# Redesigning an antibody Fv against a bacterial benzoate regulator

The target is a bacterial anaerobic benzoate catabolism transcriptional regulator: MSVLIKKNVQIIERNGKPEYAVLPYDDYIALTGYDNGQTVPHEVVEMMVVDDMSIIKAWRKYLGLTQKNVAAKAGISQSALAQIERAGQNPHRNTLVKLAKAMNLQLEQLDLEEN

The starting binder is an antibody Fv: VH: QVQLVQSGAEVKKPGSSVKVSCKASGGTFSGDLVSWVRQAPGQGLEWMGWIYPKKGKTNYAQKFQGRVIITADESSNTAYMELNSLKSEDTAVYYCAKEPFGRGGIRPIDILLGLDIWGQGTMVTVSS VL: DIVLTQTPLSLPVSLGDQASISCRSSQSVLYSNGLSALHWYLQKPGQSPKLLIYKISNRYSGVPDRFSGSGSGTDFTLKISRVEAEDLGVYFCSQEDGSRVITFGAGTKLELK

Here is the predicted structure of the unmutated complex.
């Protein structure tokens, strides 16, 4: 037996008592804070959308990292990183791999998918 | 799901101002961008500006800079567009529309999704 | 400023026809991460515009697969494989830049012959 309380939450009852709740996966993530290492914080998305930052720059600023330190860890010059961070850039996948490692991110956290 | 419900039609004199409201019903703006778009009778669509209600940041089309004020009250889920110094050329239907914002915390990030939910429109007639 | 030029401005059709609408941008526009934010809207008579296609070729939820978008650079096309009566109205292309400045084309009226 189920009881619907809110549009996006279904309650499944057993013997007249609530036992399970079914909710959208996104709501579950928001409520629990579960992170499988592939999430992008909303603050990073805000910097990209509202402030027109590249995903690389947005992540670096969110993590509180300097261009100098990220570039050094990625094995590129600071000027190369500055160029990569400019709006309108689409860096090579190999470069994204290096930057993800330098910032302790998964590649998927820097990759805007357009499937 | 979410609907955008706008205030009623208005008749205005040249030189006056109009303030159109846009209320989210059945949900919230959820940190989306809200744009205002107008359409003069028999004409195309013209973007006026947007607001990010969560932070109050705005961006106005150059044509309307100095005449338009877009505001939002996040607590009431309402956005407003005020157009000043009205002229007969401002006679149009005024739409609010929202652009979905990529959800932080899940992958993939899907941004630049266009204006997916539109209000019903508010006719503003400017005549002497 | 970006100018979007739609052709034709009026497209008379019979039901069941294939229809093709062009949108040309005055310059190539890519968002900050290399994405192109070219969208298509349909405004049926007496209604608000509705999103059909976003980012060139992605159909919005509930849009029939007879609608398809394509293009790159400055040249974009919306195709309707078999026009139905519910498809009649005015089609607008639009483009966003990185500051979310939106430009609309002038519109293409799809109407019965």
């Amino acid at each position: 037996m189920s009881v619907l309380i809110k549009k996006n939450v279904q309650i499944i009852e057993r013997n007249g008592k609530p036992e399970y709740a079914v909710l959208p996966y996104d709501d579950y993530i928001a409520l629990t804070g579960y992170d499988n290492g592939q999430t992008v914080p909303h603050e990073v998305v805000e910097m990209m959308v509202v402030d027109d930052m590249s995903i690389i720059k947005a992540w670096r600023k969110y993590l509180g990292l300097t261009q100098k330190n990220v570039a050094a860890k990625a094995g590129i010059s600071q000027s190369a990183l500055a160029q990569i961070e400019r709006a309108g850039q689409n860096p090579h996948r190999n470069t994204l791999v290096k930057l993800a490692k330098a910032m302790n991110l998964q590649l998927e956290q820097l990759d805007l998918e357009e499937n | 799901q979410v609907q955008l419900v706008q205030s009623g039609a208005e008749v205005k004199k040249p030189g006056s101002s109009v303030k159109v409201s846009c209320k989210a019903s059945g949900g919230t703006f959820s940190g989306d961008l809200v744009s205002w778009v107008r359409q003069a009778p028999g004409q195309g669509l013209e973007w006026m500006g947007w607001i990010y209600p969560k932070k109050g940041k705005t961006n106005y089309a150059q044509k309307f800079q100095g005449r338009v004020i877009i505001t939002a009250d996040e607590s009431s889920n309402t956005a407003y567009m005020e157009l000043n110094s009205l002229k007969s050329e401002d006679t149009a239907v005024y739409y609010c529309a929202k652009e979905p914002f990529g959800r932080g915390g899940i992958r993939p990030i899907d941004i630049l999704l266009g204006l997916d939910i539109w209000g019903q429109g508010t006719m503003v007639t400017v005549s002497s | 400023d970006i100018v979007l030029t739609q052709t034709p401005l009026s497209l008379p059709v019979s039901l069941g026809d294939q229809a093709s609408i062009s949108c040309r941008s005055s310059q190539s526009v890519l968002y900050s991460n290399g994405l192109s934010a070219l969208h298509w809207y349909l405004q049926k008579p007496g209604q608000s515009p509705k999103l059909l296609i976003y980012k060139i070729s992605n159909r919005y939820s509930g849009v029939p697969d007879r609608f398809s978008g394509s293009g790159s650079g400055t040249d974009f096309t919306l195709k309707i494989s078999r026009v139905e009566a519910e498809d009649l109205g005015v089609y607008f292309c639009s483009q966003e830049d990185g500051s979310r400045v939106i430009t609309f084309g002038a519109g293409t009226k799809l109407e019965l012959k």

The site centres on a helix bearing His42, Val45, Glu46, Met48, Val49 and Val50. Around it lie a short strand (Thr39 to Pro41), an acidic helix containing Asp26 and Asp27, and the tail around Leu112. Binder residues are tagged HC (heavy chain) or LC (light chain) and numbered sequentially along each chain; untagged residues are the target's.

All structures and binding outcomes here are computed, and none is measured in an assay. Each design modifies the reference, meaning the best design so far.

## The central helix and its edges

Binding after HC F101Y + HC G104N + LC G98E + LC S99T is predicted to be far weaker. In the reference, HC Phe101 in CDR-H3 lies against His42, Val45, Glu46, Val49 and Val50, while the other changed residues only graze the target. The variant has no reliable pose. Burying a hydroxyl among valines or bringing LC Glu98 near Asp52 could be costly, but the changes cannot be separated.

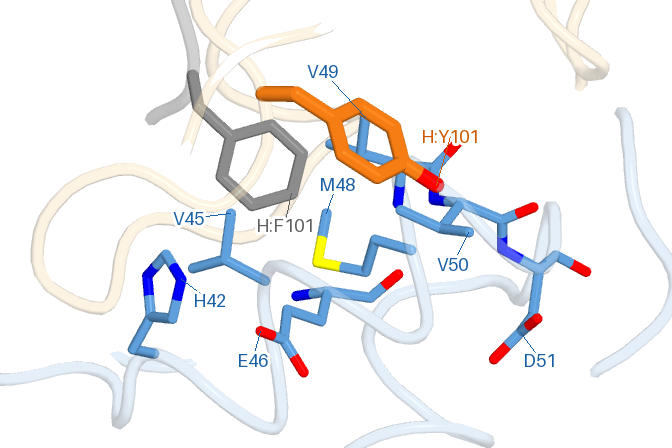
HC F101Y overlaid on the reference pose by His42, Val45, Glu46 and Val49, with the old side chain gray, the new one orange and the target blue. Each close-up shows one of several predicted models, with close polar atoms joined by dashes; a bond that most other predictions lack is treated as absent in the text.

With HC F101P + HC G104D + LC S32G + LC K55T, the modelled complex forms less readily. HC Pro101 only skims the helix, and HC Asp104 finds no lasting partner. In CDR-L1, LC Gly32 keeps the backbone hydrogen bond to Gly88 but loses the serine's bond to Asp52 and its packing on Ala87. LC position 55 has no steady contact either way. The thinner interface plausibly explains the decline.

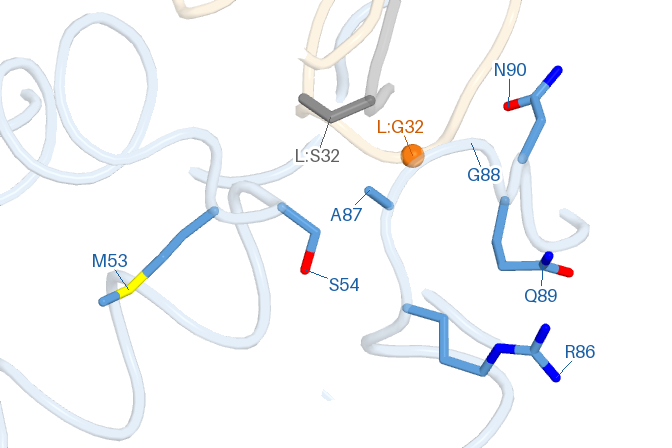
LC S32G near Ser54, Ala87 and Gly88.

The HC R103Y variant keeps about the predicted strength of the reference. The arginine brushes Asp26, and the tyrosine brushes His42 instead. HC Gly105 loses its backbone bond to Val40 and HC Arg107 leaves Gln38, at no evident cost.

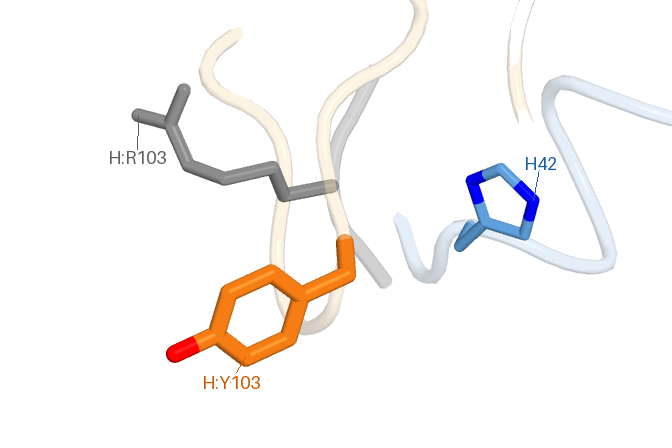
HC R103Y beside His42, with the old binder overlaid on the new pose.

## CDR-H2 and the light-chain contacts

Predicted binding after HC Y52S + HC R107L + LC S32K + LC G98F is much weaker, and no dependable pose emerges. HC Tyr52 normally hydrogen-bonds to His42 and Glu46 and rests on Val50, a reach serine lacks. The design also replaces the residues contacting Gln38 and Asp52 and adds bulk at LC position 98, so the cause is uncertain.

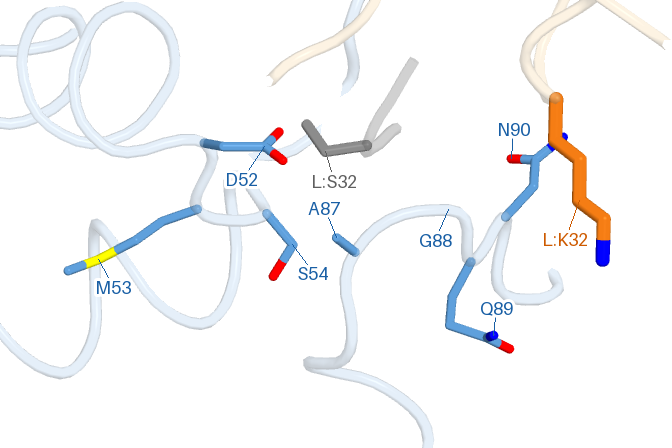
LC S32K overlaid on the reference pose near Asp52, Ala87 and Gly88.

Upon LC R100Y, the complex is expected to form less readily. LC Arg100 in CDR-L3 lies against Val49, and with tyrosine the binder cannot be placed with confidence. This lone change suggests that a flexible, positive side chain suits this acidic neighbourhood better than a ring.

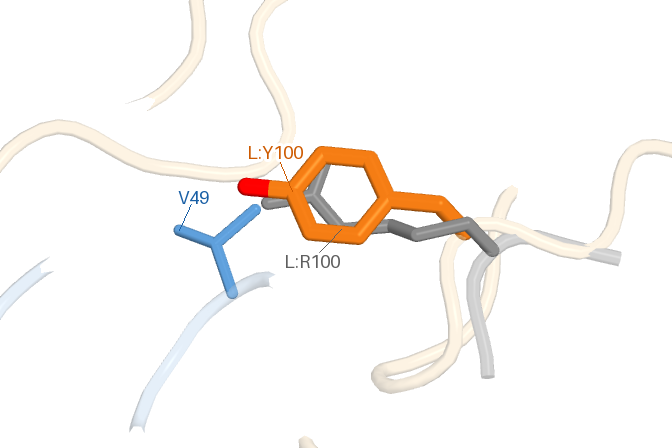
LC R100Y overlaid on the reference pose next to Val49.

The HC K57P + HC R103L + HC G104A + LC G34N variant loses a great deal of predicted strength, and its pose is unresolved. HC Lys57 forms a salt bridge with Asp51 and a hydrogen bond to the Val50 backbone, neither of which proline's side chain can supply. The other positions make only glancing contacts, though replacing glycines may strain their loops.

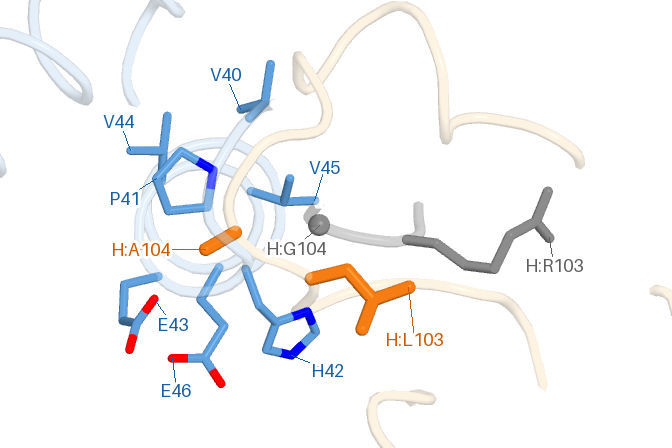
HC R103L + HC G104A overlaid on the reference pose near Val40, Pro41 and His42.

Binding after HC Y52N + HC G104H + LC L35F + LC R100N is computed to be far weaker, again without a trustworthy pose. The tyrosine spanning His42, Glu46 and Val50 and the arginine on Val49 both become short amides. Those losses seem likelier culprits than changes at the two lightly touching positions, but none is isolated.

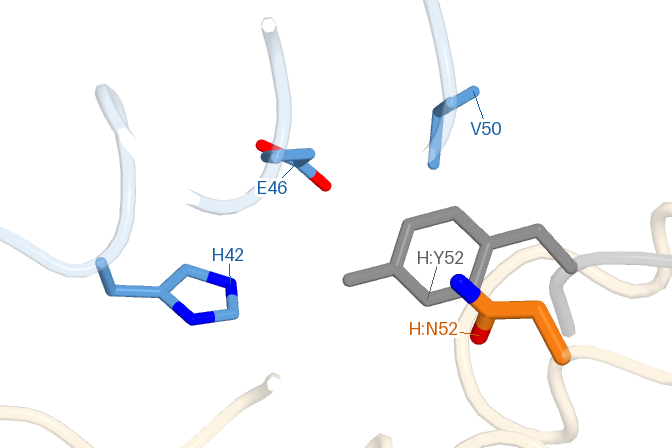
HC Y52N facing His42, Glu46 and Val50.

With LC L35F alone, the modelled complex forms about as readily. The leucine in CDR-L1 just reaches Leu112, whereas phenylalanine settles against both Met48 and Leu112. The hydrophobic match brings no clear gain, so the reference stays.

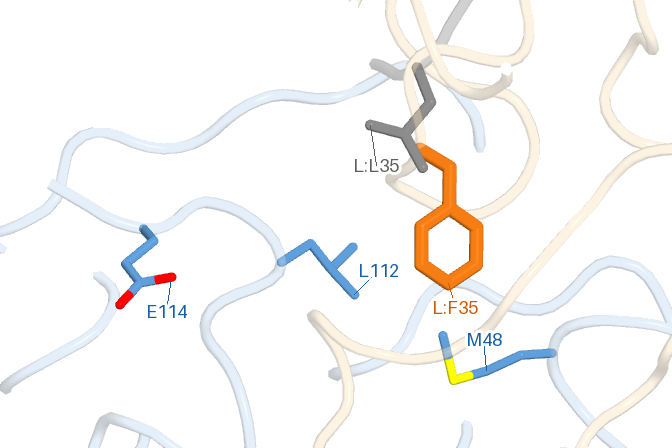
LC L35F beside Met48 and Leu112.

## CDR-H3 along the strand and helices

The HC G105E + HC I106V variant roughly holds the reference's predicted strength. HC Glu105 hydrogen-bonds to Thr39 and packs against Thr39 and Val40. The backbone bond to Val40 passes from HC Gly105 to HC Val106, where isoleucine made only light contact. The rearrangement is tolerated but not kept.

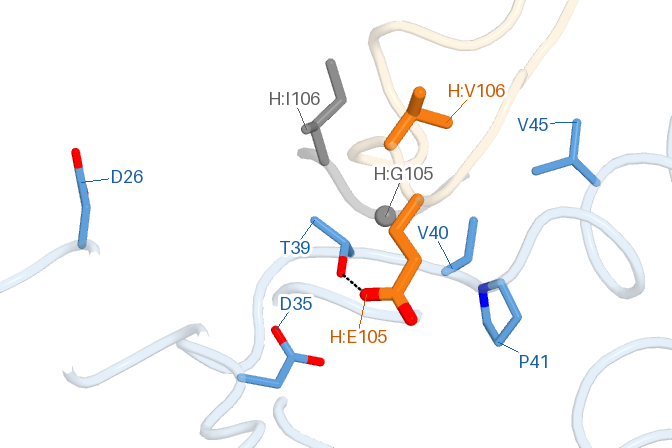
HC G105E + HC I106V along Thr39, Val40 and Pro41.

Binding after HC R103Y + HC G105Y is predicted to be stronger, making this the new reference. HC Tyr103 hydrogen-bonds to Asp27 and packs on Ala30. HC Tyr105 trades the glycine's backbone bond to Val40 for one to Ala30, and covers Thr32, Gly33, Thr39 and Pro41, the kind of shallow surface a flat ring suits.

The pose shifts too: HC Gly104 bonds to the His42 backbone and HC Arg107 pairs with Asp26, while HC Lys57 gives up its polar contacts. Since HC R103Y alone is neutral, the gain probably needs HC Tyr105, perhaps in partnership with HC Tyr103.

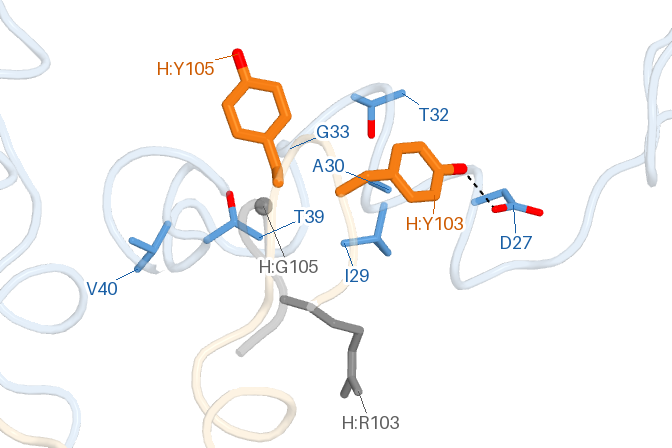
HC R103Y + HC G105Y near Asp27, Ala30, Thr32 and Thr39.

Upon HC F101L, the modelled complex forms more readily, and the change is carried forward. Leucine keeps only Val49 from the phenylalanine's broad footprint. HC Lys54 gains a hydrogen bond to His42, and HC Tyr105 slips off Pro41. The contacts do not fully explain the gain, though a smaller hydrophobic side chain may let the shifted loops settle.

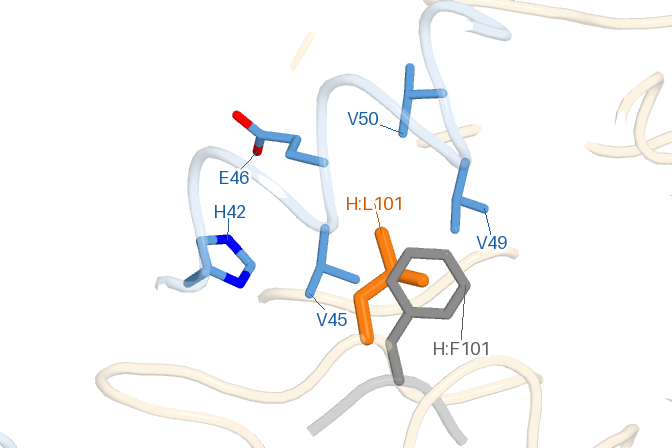
HC F101L beside His42, Val45, Glu46 and Val49.

## Glu46, the strand and the tail

The HC Y52D + HC K55R + HC I106P + LC L35F variant loses much of the reference's predicted strength and has no convincing pose. Aspartate puts a negative charge where tyrosine bonds to Glu46. Proline lacks a backbone NH, which may break the pairing HC Ile106 makes with Val40. These are the likelier causes, since HC Arg55 retains the charge that pairs lysine with Glu46, and LC L35F is neutral in the starting design.

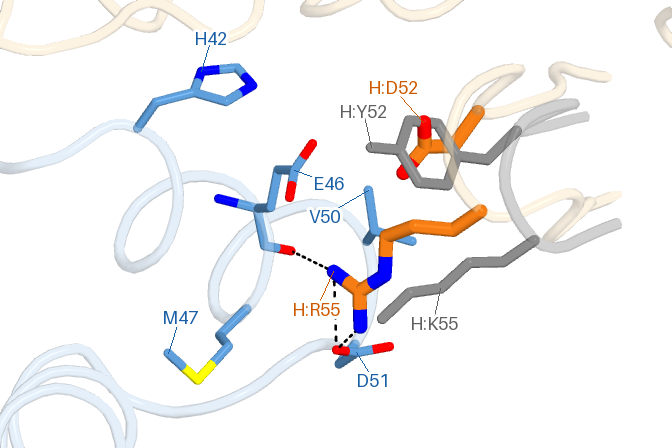
HC Y52D + HC K55R near His42, Glu46 and Val50.

Predicted binding after HC P108R is far weaker. The proline rests on Leu112, but the arginine only grazes Val40. The pose moves, and HC Ile109 takes up Val45 and Leu112, while the hydrogen bonds from HC Lys54 and HC Gly102 to His42 and from HC Tyr103 to Asp27 disappear. In this setting, proline may be holding the loop in shape.

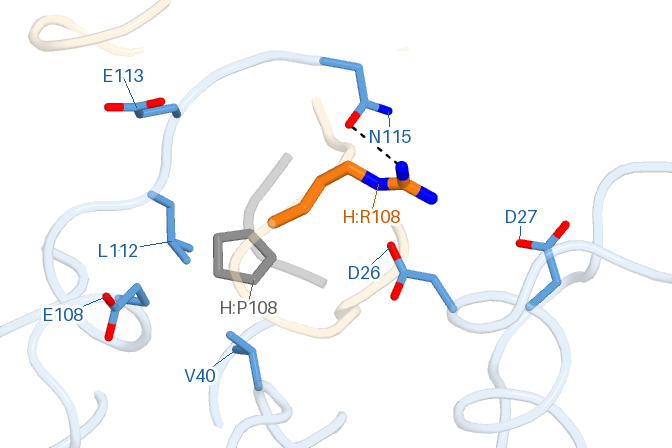
HC P108R near Val40, Glu108 and Leu112.

With HC I106V + HC P108R + LC N33D + LC S99W, the complex is predicted to form more readily, and all four changes are kept. HC Arg108 now forms a salt bridge with Glu114, bonds to the backbone of Gln38, Glu108 and Asp111, and packs on Leu112. LC Trp99 covers Val45, Met48 and Val49, where serine only brushed Asp52. HC Val106 keeps the Val40 backbone bond but leaves Val45, and LC Asp33 stays peripheral. HC Lys55 loses its salt bridge to Glu46.

Because HC P108R alone is harmful in the model, its effect evidently depends on its companions. Tryptophan may anchor a pose that lets the arginine reach the tail, but no design tests that separately.

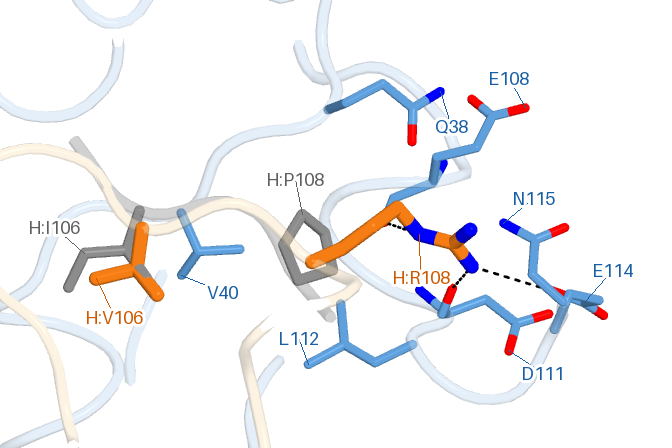
HC I106V + HC P108R near Gln38, Val40, Glu108, Leu112 and Glu114.

## What the target asks of a binder

This last design is the best overall, with a confidently modelled interface and far stronger predicted binding than the start. It carries HC F101L + HC R103Y + HC G105Y + HC I106V + HC P108R + LC N33D + LC S99W.

Its sequence is: VH: QVQLVQSGAEVKKPGSSVKVSCKASGGTFSGDLVSWVRQAPGQGLEWMGWIYPKKGKTNYAQKFQGRVIITADESSNTAYMELNSLKSEDTAVYYCAKEPLGYGYVRRIDILLGLDIWGQGTMVTVSS VL: DIVLTQTPLSLPVSLGDQASISCRSSQSVLYSDGLSALHWYLQKPGQSPKLLIYKISNRYSGVPDRFSGSGSGTDFTLKISRVEAEDLGVYFCSQEDGWRVITFGAGTKLELK

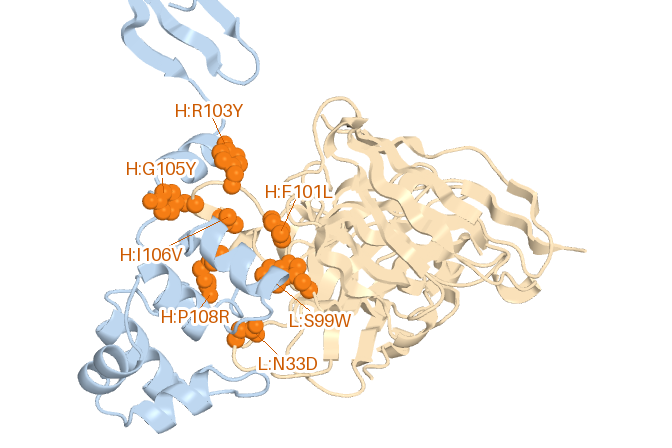
The final complex, with the target pale blue, the binder pale orange and the changed side chains as orange spheres.

The predictions favor hydrophobic cover for Val45, Met48 and Val49, supplied by HC Leu101, HC Ile111, LC Leu35 and LC Trp99. They also favor tyrosines at HC positions 103 and 105 against Asp27 and the surface around Ala30, with the CDR-H3 backbone free to bond to Val40 and His42.

Around that core, the modelled interface meets acids with hydrogen-bond donors and positive charges: HC Tyr52 and HC Lys54 at Glu46, HC Arg107 at Asp26, and LC Arg100 at Asp52. HC Arg108 at Glu114 is favored only alongside its companion changes.

The clearest things to avoid are tyrosine at LC position 100 and HC P108R on its own. Short polar residues at HC position 52, replacements for HC Gly104, and new prolines in the contact loops also accompany weaker predicted binding, though always among other changes.